The binder covers a patch of peptide deformylase made up of an exposed β-strand, the loop and helix that follow it, and neighboring strands and loops. This bacterial enzyme removes the formyl group from newly made proteins.

Target sequence: MLKICTYPDSILTTPAKDVQFPLDSDTSQLINDMWEVVKANGVGLAAPQVGVSKKICIVNLSSTEKGKEAKDILLINPRITFSSQIQHEMVEGCLSFPKEYYKIIRPANITVEYQDQNNRSKKLNASKWLSRVIQHEIDHLNGQIFINKGGLKIDPNQVNTNDIVD

Starting 71-residue minibinder: SLTDEQIEEIFEMMIEFADEEMGDDVNQVLFEVEFDDGGKIKEVFIFANSDDDEDYEALEEFYEELVEEFQ

Predicted complex (target, then binder):
């Protein structure tokens, strides 16, 4: 089982490397191991958080009770190509910063270009909570940590659980 | 035959539609495009974490209306 790297581990502030295709067996195994970690611990996970400097992140979406499949998202070499001028303030947490929460302003809506595990090109548009999770995970891939995003550190007892990212 | 710019404009309008018409508990809304080897749109995927089937139908109907306006 992969272990979570915590601040101040330098891998968290190191920009990750692009992934080459086709994936080698080590990278395919990493992705499988990352899914095990995120399903046990959270909503999103980036490879630097498990000690691997590769541009891979995953988002574990909630399933709907109405029979819609949960859509888990694997983003390889993701790049934000559009960020809205409209911004939202949300509370974020992070597995690499235990018990720390920050209120952070970021773009409300984003467009992301990325590849899946088979090198198929994809583009997504996201808003609200999903947009925030994806922005948080892509920051990890660029060596950017959420404590440096200009936000206000908040008391864990004042956190609105409905707005927590991670 | 939508262009990349047209699909992006459609998805922006779709996000605004979802924000206006759906409750605050619908906070996972995804519009995804898969491209073929030639860079053309192969598949579009629409998802929302709604408990209401009518929300899904509204998203798909609105998408179809917007596509027709670009023809």
């Amino acid at each position: 089982m992969l272990k979570i790297c915590t601040y101040p581990d330098s891998i968290l502030t190191t920009p990750a490397k692009d992934v080459q295709f086709p994936l080698d067996s080590d990278t395919s195994q990493l992705i499988n191991d990352m899914w095990e970690v995120v399903k046990a611990n959270g909503v999103g996970l980036a490879a630097p958080q498990v000690g691997v400097s590769k541009k891979i992140c995953i988002v574990n979406l909630s399933s709907t009770e109405k029979g819609k499949e949960a859509k888990d998202i694997l983003l390889i070499n993701p790049r934000i190509t559009f960020s809205s001028q409209i911004q939202h303030e949300m509370v974020e947490g992070c597995l690499s910063f235990p018990k720390e929460y920050y209120k952070i302003i970021r773009p409300a809506n984003i467009t992301v270009e990325y590849q899946d595990q088979n090198n198929r090109s994809k583009k997504l548009n996201a808003s609200k909570w999903l947009s925030r999770v994806i922005q948080h995970e892509i920051d990890h891939l660029n060596g950017q940590i959420f404590i440096n995003k200009g936000g206000l550190k908040i008391d864990p007892n004042q956190v609105n659980t409905n707005d927590i990212v991670d | 035959s939508l262009t990349d710019e047209q699909i992006e404009e459609i998805f922006e309008m779709m996000i605004e539609f979802a924000d206006e018409e759906m409750g605050d508990d619908v906070n996972q809304v995804l519009f995804e495009v898969e491209f073929d080897d030639g860079g053309k749109i192969k598949e579009v995927f629409i998802f929302a974490n709604s408990d209401d089937d009518e929300d899904y139908e509204a998203l798909e109907e609105f998408y179809e209306e917007l596509v027709e306006e670009f023809q």

All structures and binding outcomes here are computed, not measured. Each candidate adds mutations to the binder and is compared with the running best, initially the starting design.

## Candidate 1: F47I

With F47I, predicted binding comes out far weaker than for the running best. F47, on the binder's second strand, rests against target L61, whereas the mutant has no reliable docked position. Isoleucine is also hydrophobic, but it may lack the reach of the aromatic ring.

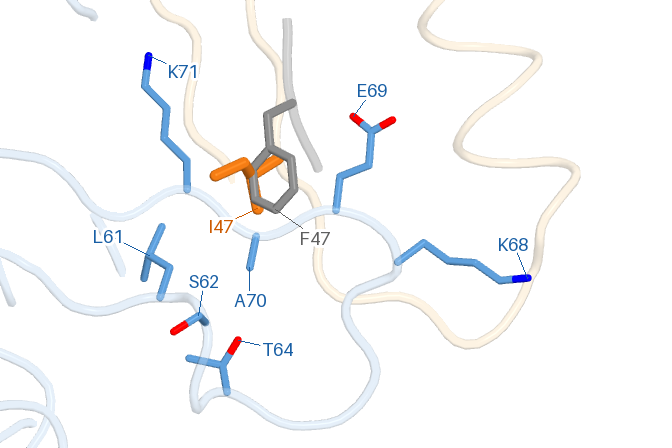
F47I near target L61, S62 and K71, with the old side chain gray, the new one orange and target residues blue. Only one of the repeated predictions is pictured each time, with dashes for its possible hydrogen bonds; some don't hold up in repeat predictions, and the text doesn't count them.

## Candidate 2: E8S+F31W+A48L+S50F

The E8S+F31W+A48L+S50F variant is predicted to be a far worse binder. Beforehand, binder E8 hydrogen-bonds to target T111, F31 pairs backbones with target N125, and A48 and S50 graze target T64. Afterward the complex cannot be modelled with confidence, and no single mutation can be blamed.

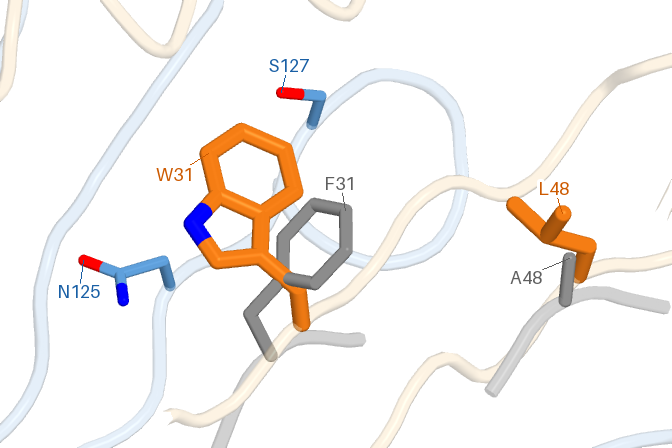
F31W and A48L, with target N125 and S127.

## Candidate 3: Q28S+V29I+V33T+Y63F

Q28S+V29I+V33T+Y63F leaves the design a far stronger predicted binder. On its first strand, Q28 had hydrogen-bonded to target S62 and leaned on W129. The smaller serine instead bonds to the backbone of target W129 and L130 and nestles against L130. Where V29 made only glancing contact, I29 pairs backbones with target S127. T33 keeps the valine's pairing with target K123, and position 63 has no lasting target contact either way.

Binder D4 also gains a salt bridge to target K123 and E8 a hydrogen bond to N125, while N27 and E32 lose some packing. Better strand pairing is a plausible explanation, though the credit belongs to the set. All four mutations are carried forward.

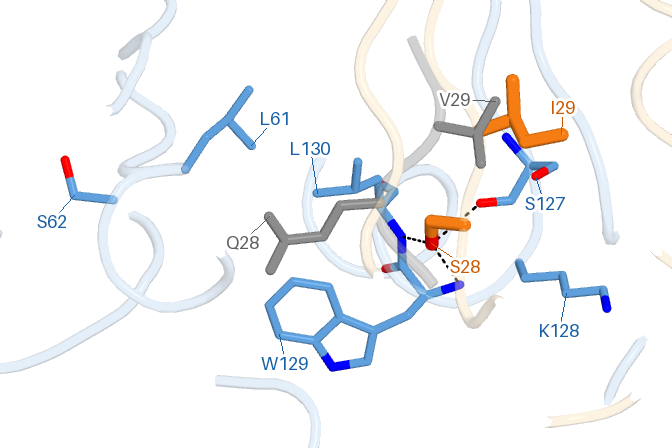
Q28S and V29I, with target S62, S127, W129 and L130.

## Candidate 4: I15L

With I15L, predicted binding is about equal to the running best. I15, in the binder's first helix, sits against target S127, while leucine only brushes S127 and N109. Binder F11 loses its S127 contact and E60 gains a salt bridge to target K68, with little net effect. I15 stays.

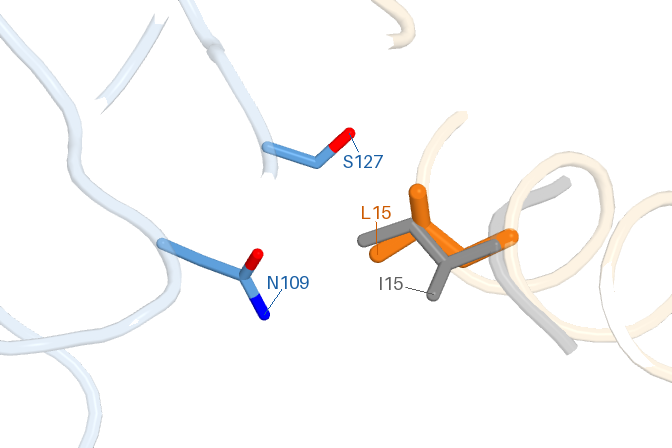
I15L beside target N109 and S127.

## Candidate 5: D19E

The D19E variant is predicted to bind about as well as the running best. D19, in the same helix, forms a salt bridge with target K128, which the longer glutamate hardly reaches. That exact pairing seems to matter little, at least while the charge is kept. D19 stays.

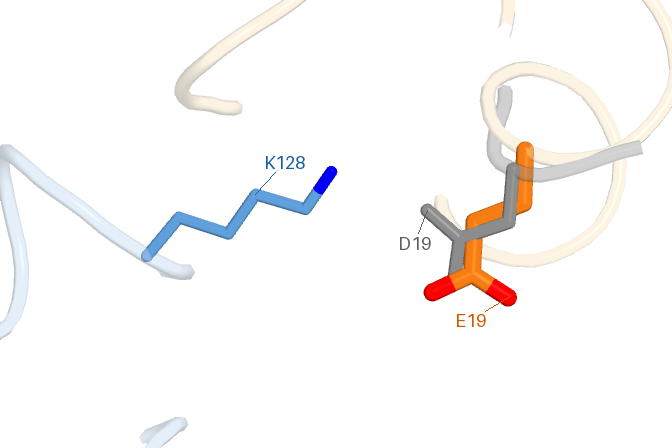
D19E beside target K128.

## Candidate 6: F11W+I29L+F31M+F35V

F11W+I29L+F31M+F35V makes for a weaker predicted binder. W11 covers target N125 to S127 as phenylalanine did, and L29 and M31 keep their backbone pairing, though L29 loses a further hydrogen bond to S127. V35 trades packing against target K122 and K123 for packing and backbone pairing with S121.

The binder's first helix also loses its D4–K123, E8–N125 and I15–S127 contacts. A loosened helix could explain the drop, but the cause isn't isolated.

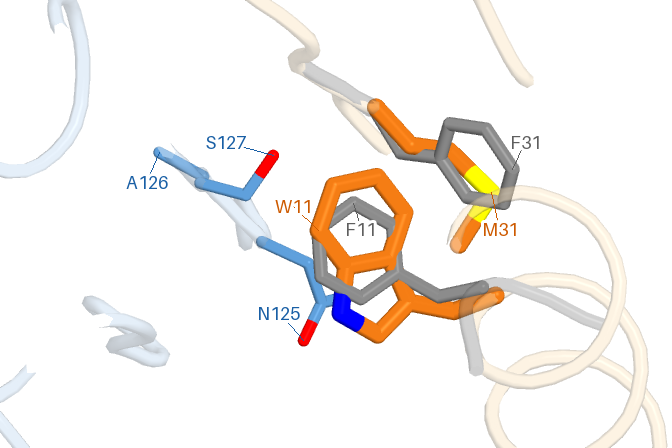
F11W and F31M, with target N125, A126 and S127.

## Candidate 7: E8W

With E8W, modelled binding comes out weaker. In the running best, binder E8 forms a salt bridge with target K123 and a hydrogen bond with N125. Tryptophan lies against target F82 and N109 instead, and the binder's N27–W129 and L30–L130 contacts go. The new packing apparently cannot replace the acid's polar interactions.

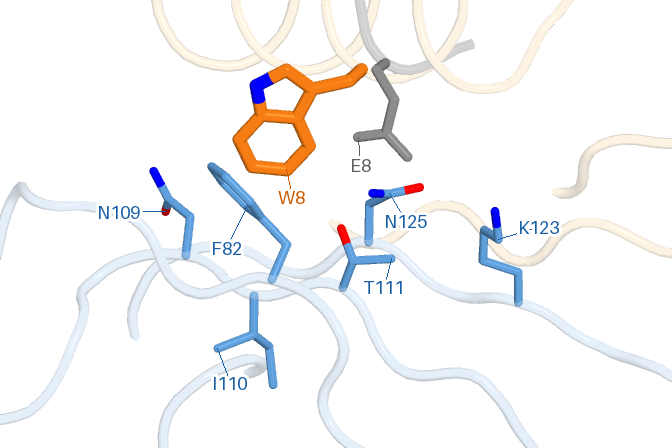
E8W among target F82, N109, K123 and N125.

## Candidate 8: I15V

The I15V variant is about as good a binder in the prediction. The shorter valine only skims target S127, where isoleucine made firmer contact. As with leucine, a looser nonpolar fit seems tolerated, and the running best is unchanged.

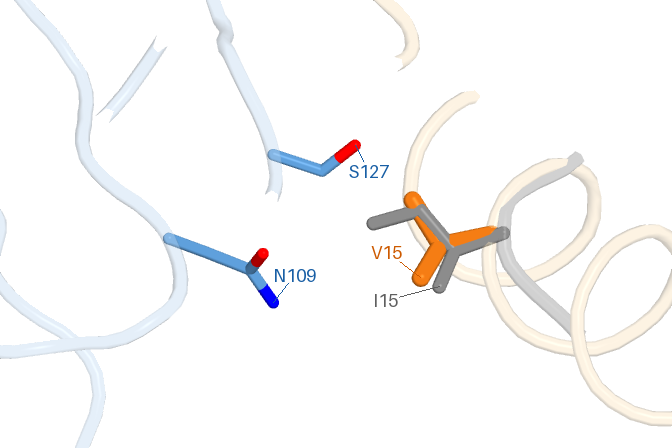
I15V near target N109 and S127.

## Candidate 9: I15Q

I15Q leaves a weaker predicted binder. Glutamine replaces the packing against target S127 with a hydrogen bond to it. Binder F47 gains contact with target K71, but N27 loses its backbone pairing with W129. Since leucine and valine are tolerated, position 15 probably favors nonpolar character over an added hydrogen bond.

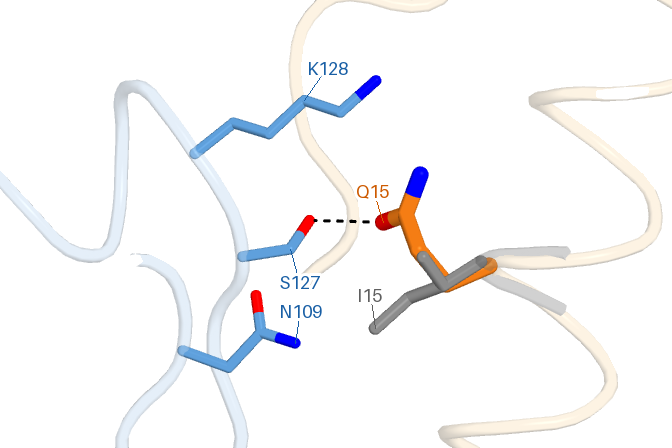
I15Q near target N109, S127 and K128.

## Candidate 10: I29Y

With I29Y, computed binding is far weaker. Tyrosine keeps the backbone pairing with target S127 but loses isoleucine's further hydrogen bond to it. Binder E8 gives up its salt bridge with target K123 and meets F82, while D4 approaches the like-charged target E113. The bulky ring may be displacing the binder's first helix.

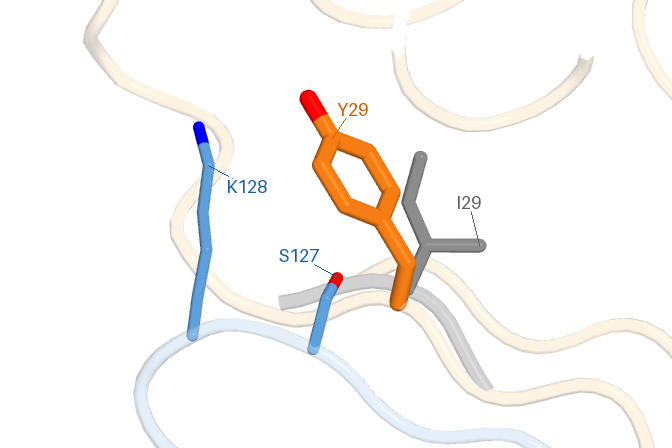
I29Y beside target S127 and K128.

## Candidate 11: F11V+S28L+L30I+F31K

The F11V+S28L+L30I+F31K variant is expected to be a far worse binder. It alters F11 over target N125 to S127, S28 at the start of the target helix, L30 against target I73 and L130, and F31 opposite target N125. No trustworthy binding mode emerges. Lost hydrophobic bulk and the missing serine hydroxyl could both contribute, but their effects can't be separated.

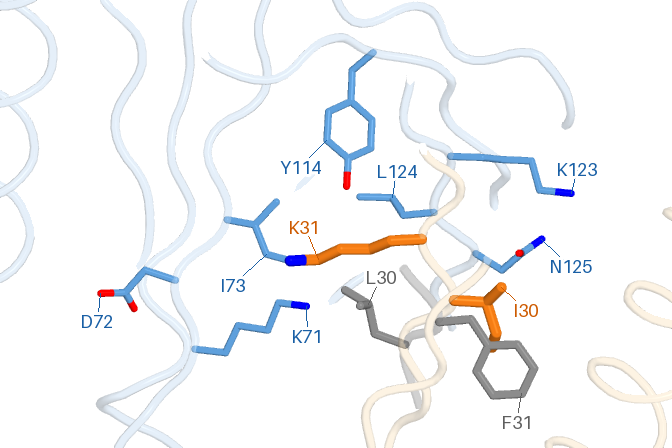
L30I and F31K, laid onto the earlier design's pose, with target I73, L124 and N125.

## Candidate 12: E8V

E8V leaves a far weaker predicted binder. Valine can make neither the salt bridge to target K123 nor the hydrogen bond to N125, and touches F82 instead. Binder D4 again ends up near target E113. Large and small hydrophobic replacements both lose ground, which suggests that the glutamate's polar end matters.

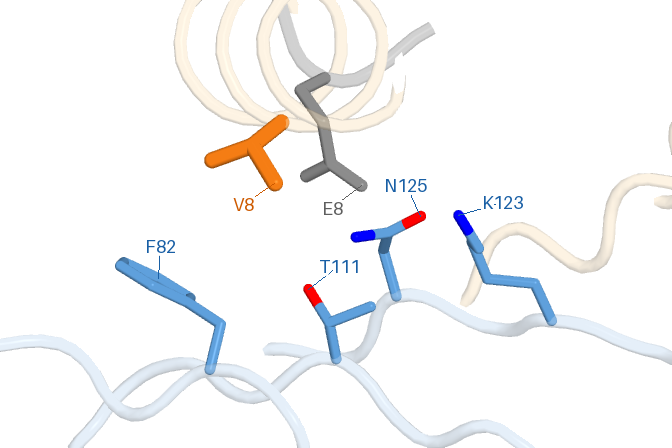
E8V among target F82, T111, K123 and N125.

## Candidate 13: I7D

With I7D, predicted binding comes out far weaker. I7, in the binder's first helix, only grazes target K123 and N125, whereas aspartate forms a salt bridge with K123 and a hydrogen bond with N125. However, binder E8 loses those same partners and meets target F82, F11 and I15 pick up target N109, and I29 loses a hydrogen bond to S127. The new acid seems to compete with E8 and shift the helix.

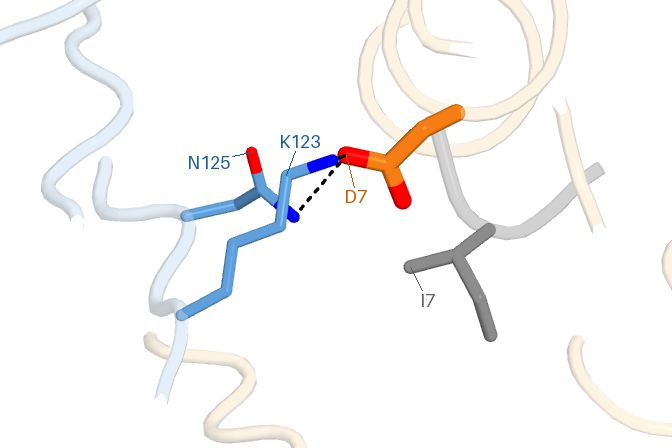
I7D beside target K123 and N125.

## Candidate 14: S28N+L30F+E32V+D51M

The S28N+L30F+E32V+D51M variant is a worse binder in the model. N28 keeps serine's contacts, F30 adds target L61 to I73 and L130, and M51 reaches target E65 where aspartate had no stable contact. V32 gives up glutamate's salt bridges to target K71 and K122 and its hydrogen bond to Y114.

Binder F47 also loses target L61 and L130, and N27 loses W129, despite gains at E8, T33 and E34. Removing the acid and crowding F47 are both possible causes.

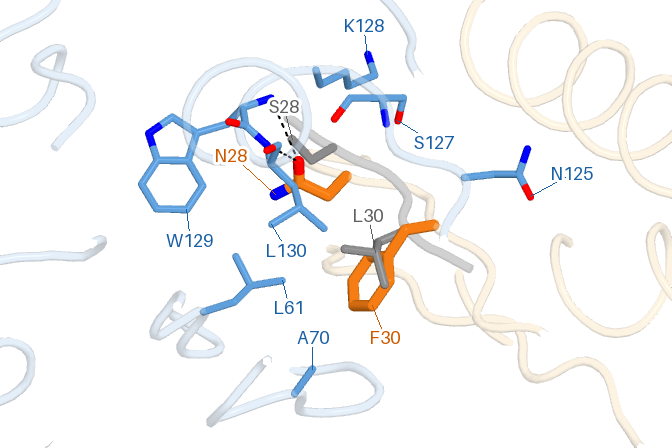
L30F and S28N, with target L61, S127, W129 and L130.

## Candidate 15: A48I

A48I makes the design a stronger predicted binder and is carried forward. Neither alanine nor isoleucine at this second-strand position holds a contact with the target, so the contacts don't explain the gain. Isoleucine suits β-strands and might steady the binder's own fold.

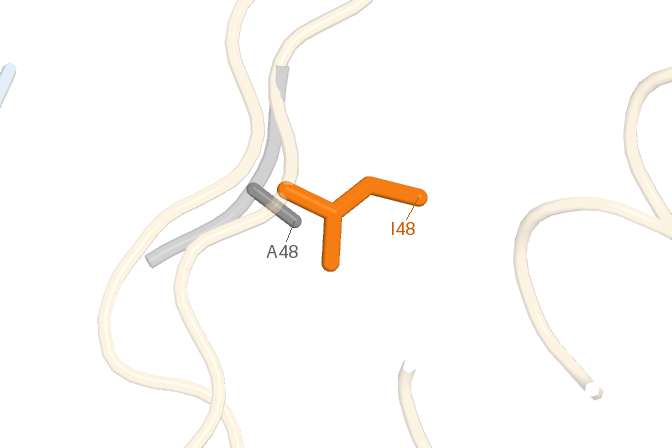
A48I, with no target residue close enough to draw.

## Candidate 16: L30I

With L30I, modelled binding is weaker than for the running best. Binder L30 fits against target I73, A126 and L130. Isoleucine keeps A126 and L130 but swaps I73 for L61 and L124, and binder T33 gains packing against target K123. Leucine's shape apparently suits this hydrophobic patch better, even at the same size.

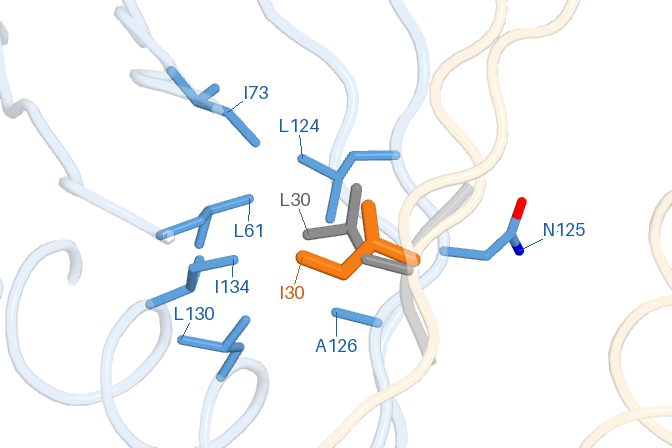
L30I among target L61, I73, L124, A126 and L130.

## Candidate 17: E54D

The E54D variant is predicted to be about as good a binder as the running best. This position in the binder's second helix keeps its charge and has no persistent target contact before or after. E54 stays.

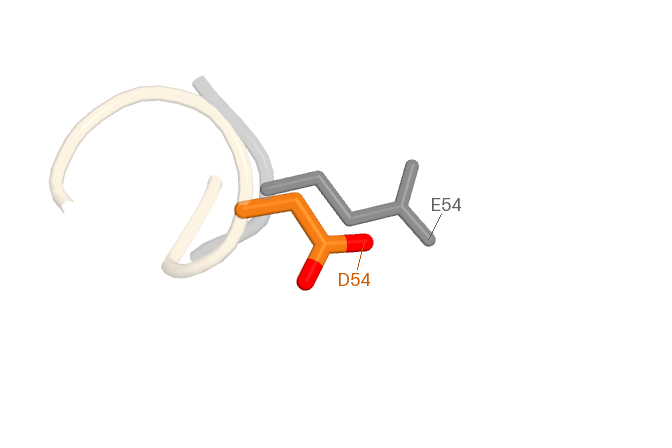
E54D, with no target residue near enough to show.

## What this target wants

The best design is candidate 15, which carries Q28S+V29I+V33T+A48I+Y63F. It is predicted to bind far better than the start, with a confidently modelled interface.

Final sequence: SLTDEQIEEIFEMMIEFADEEMGDDVNSILFETEFDDGGKIKEVFIFINSDDDEDYEALEEFFEELVEEFQ

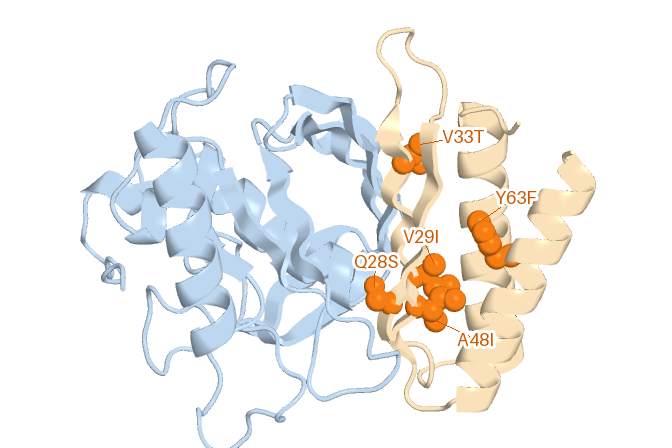
The final complex, with the target pale blue, the binder pale orange and side chains that differ from the start as orange spheres.

The predictions favor a binder strand whose positions 27, 29, 31, 33 and 35 pair backbones with target W129, S127, N125, K123 and S121. Along it, the best design has a small polar serine at 28 and isoleucine at 29, both gained within a set of mutations. Hydrophobic contact comes from leucine at 30 against target I73, A126 and L130, and phenylalanine at 47 against L61. Isoleucine is favored at 48, without touching the target.

Acids face the target's basic residues. Binder E8, reaching K123 and N125, has the clearest support, while E32 at K71 and K122 is replaced only in combination. On the first helix, F11 covers target N125 to S127, and position 15 accepts isoleucine, leucine or valine.

The predictions argue against hydrophobic residues at 8, a competing acid at 7, glutamine at 15, tyrosine at 29, and isoleucine at 30 or 47. A new contact tends not to pay when it displaces existing ones.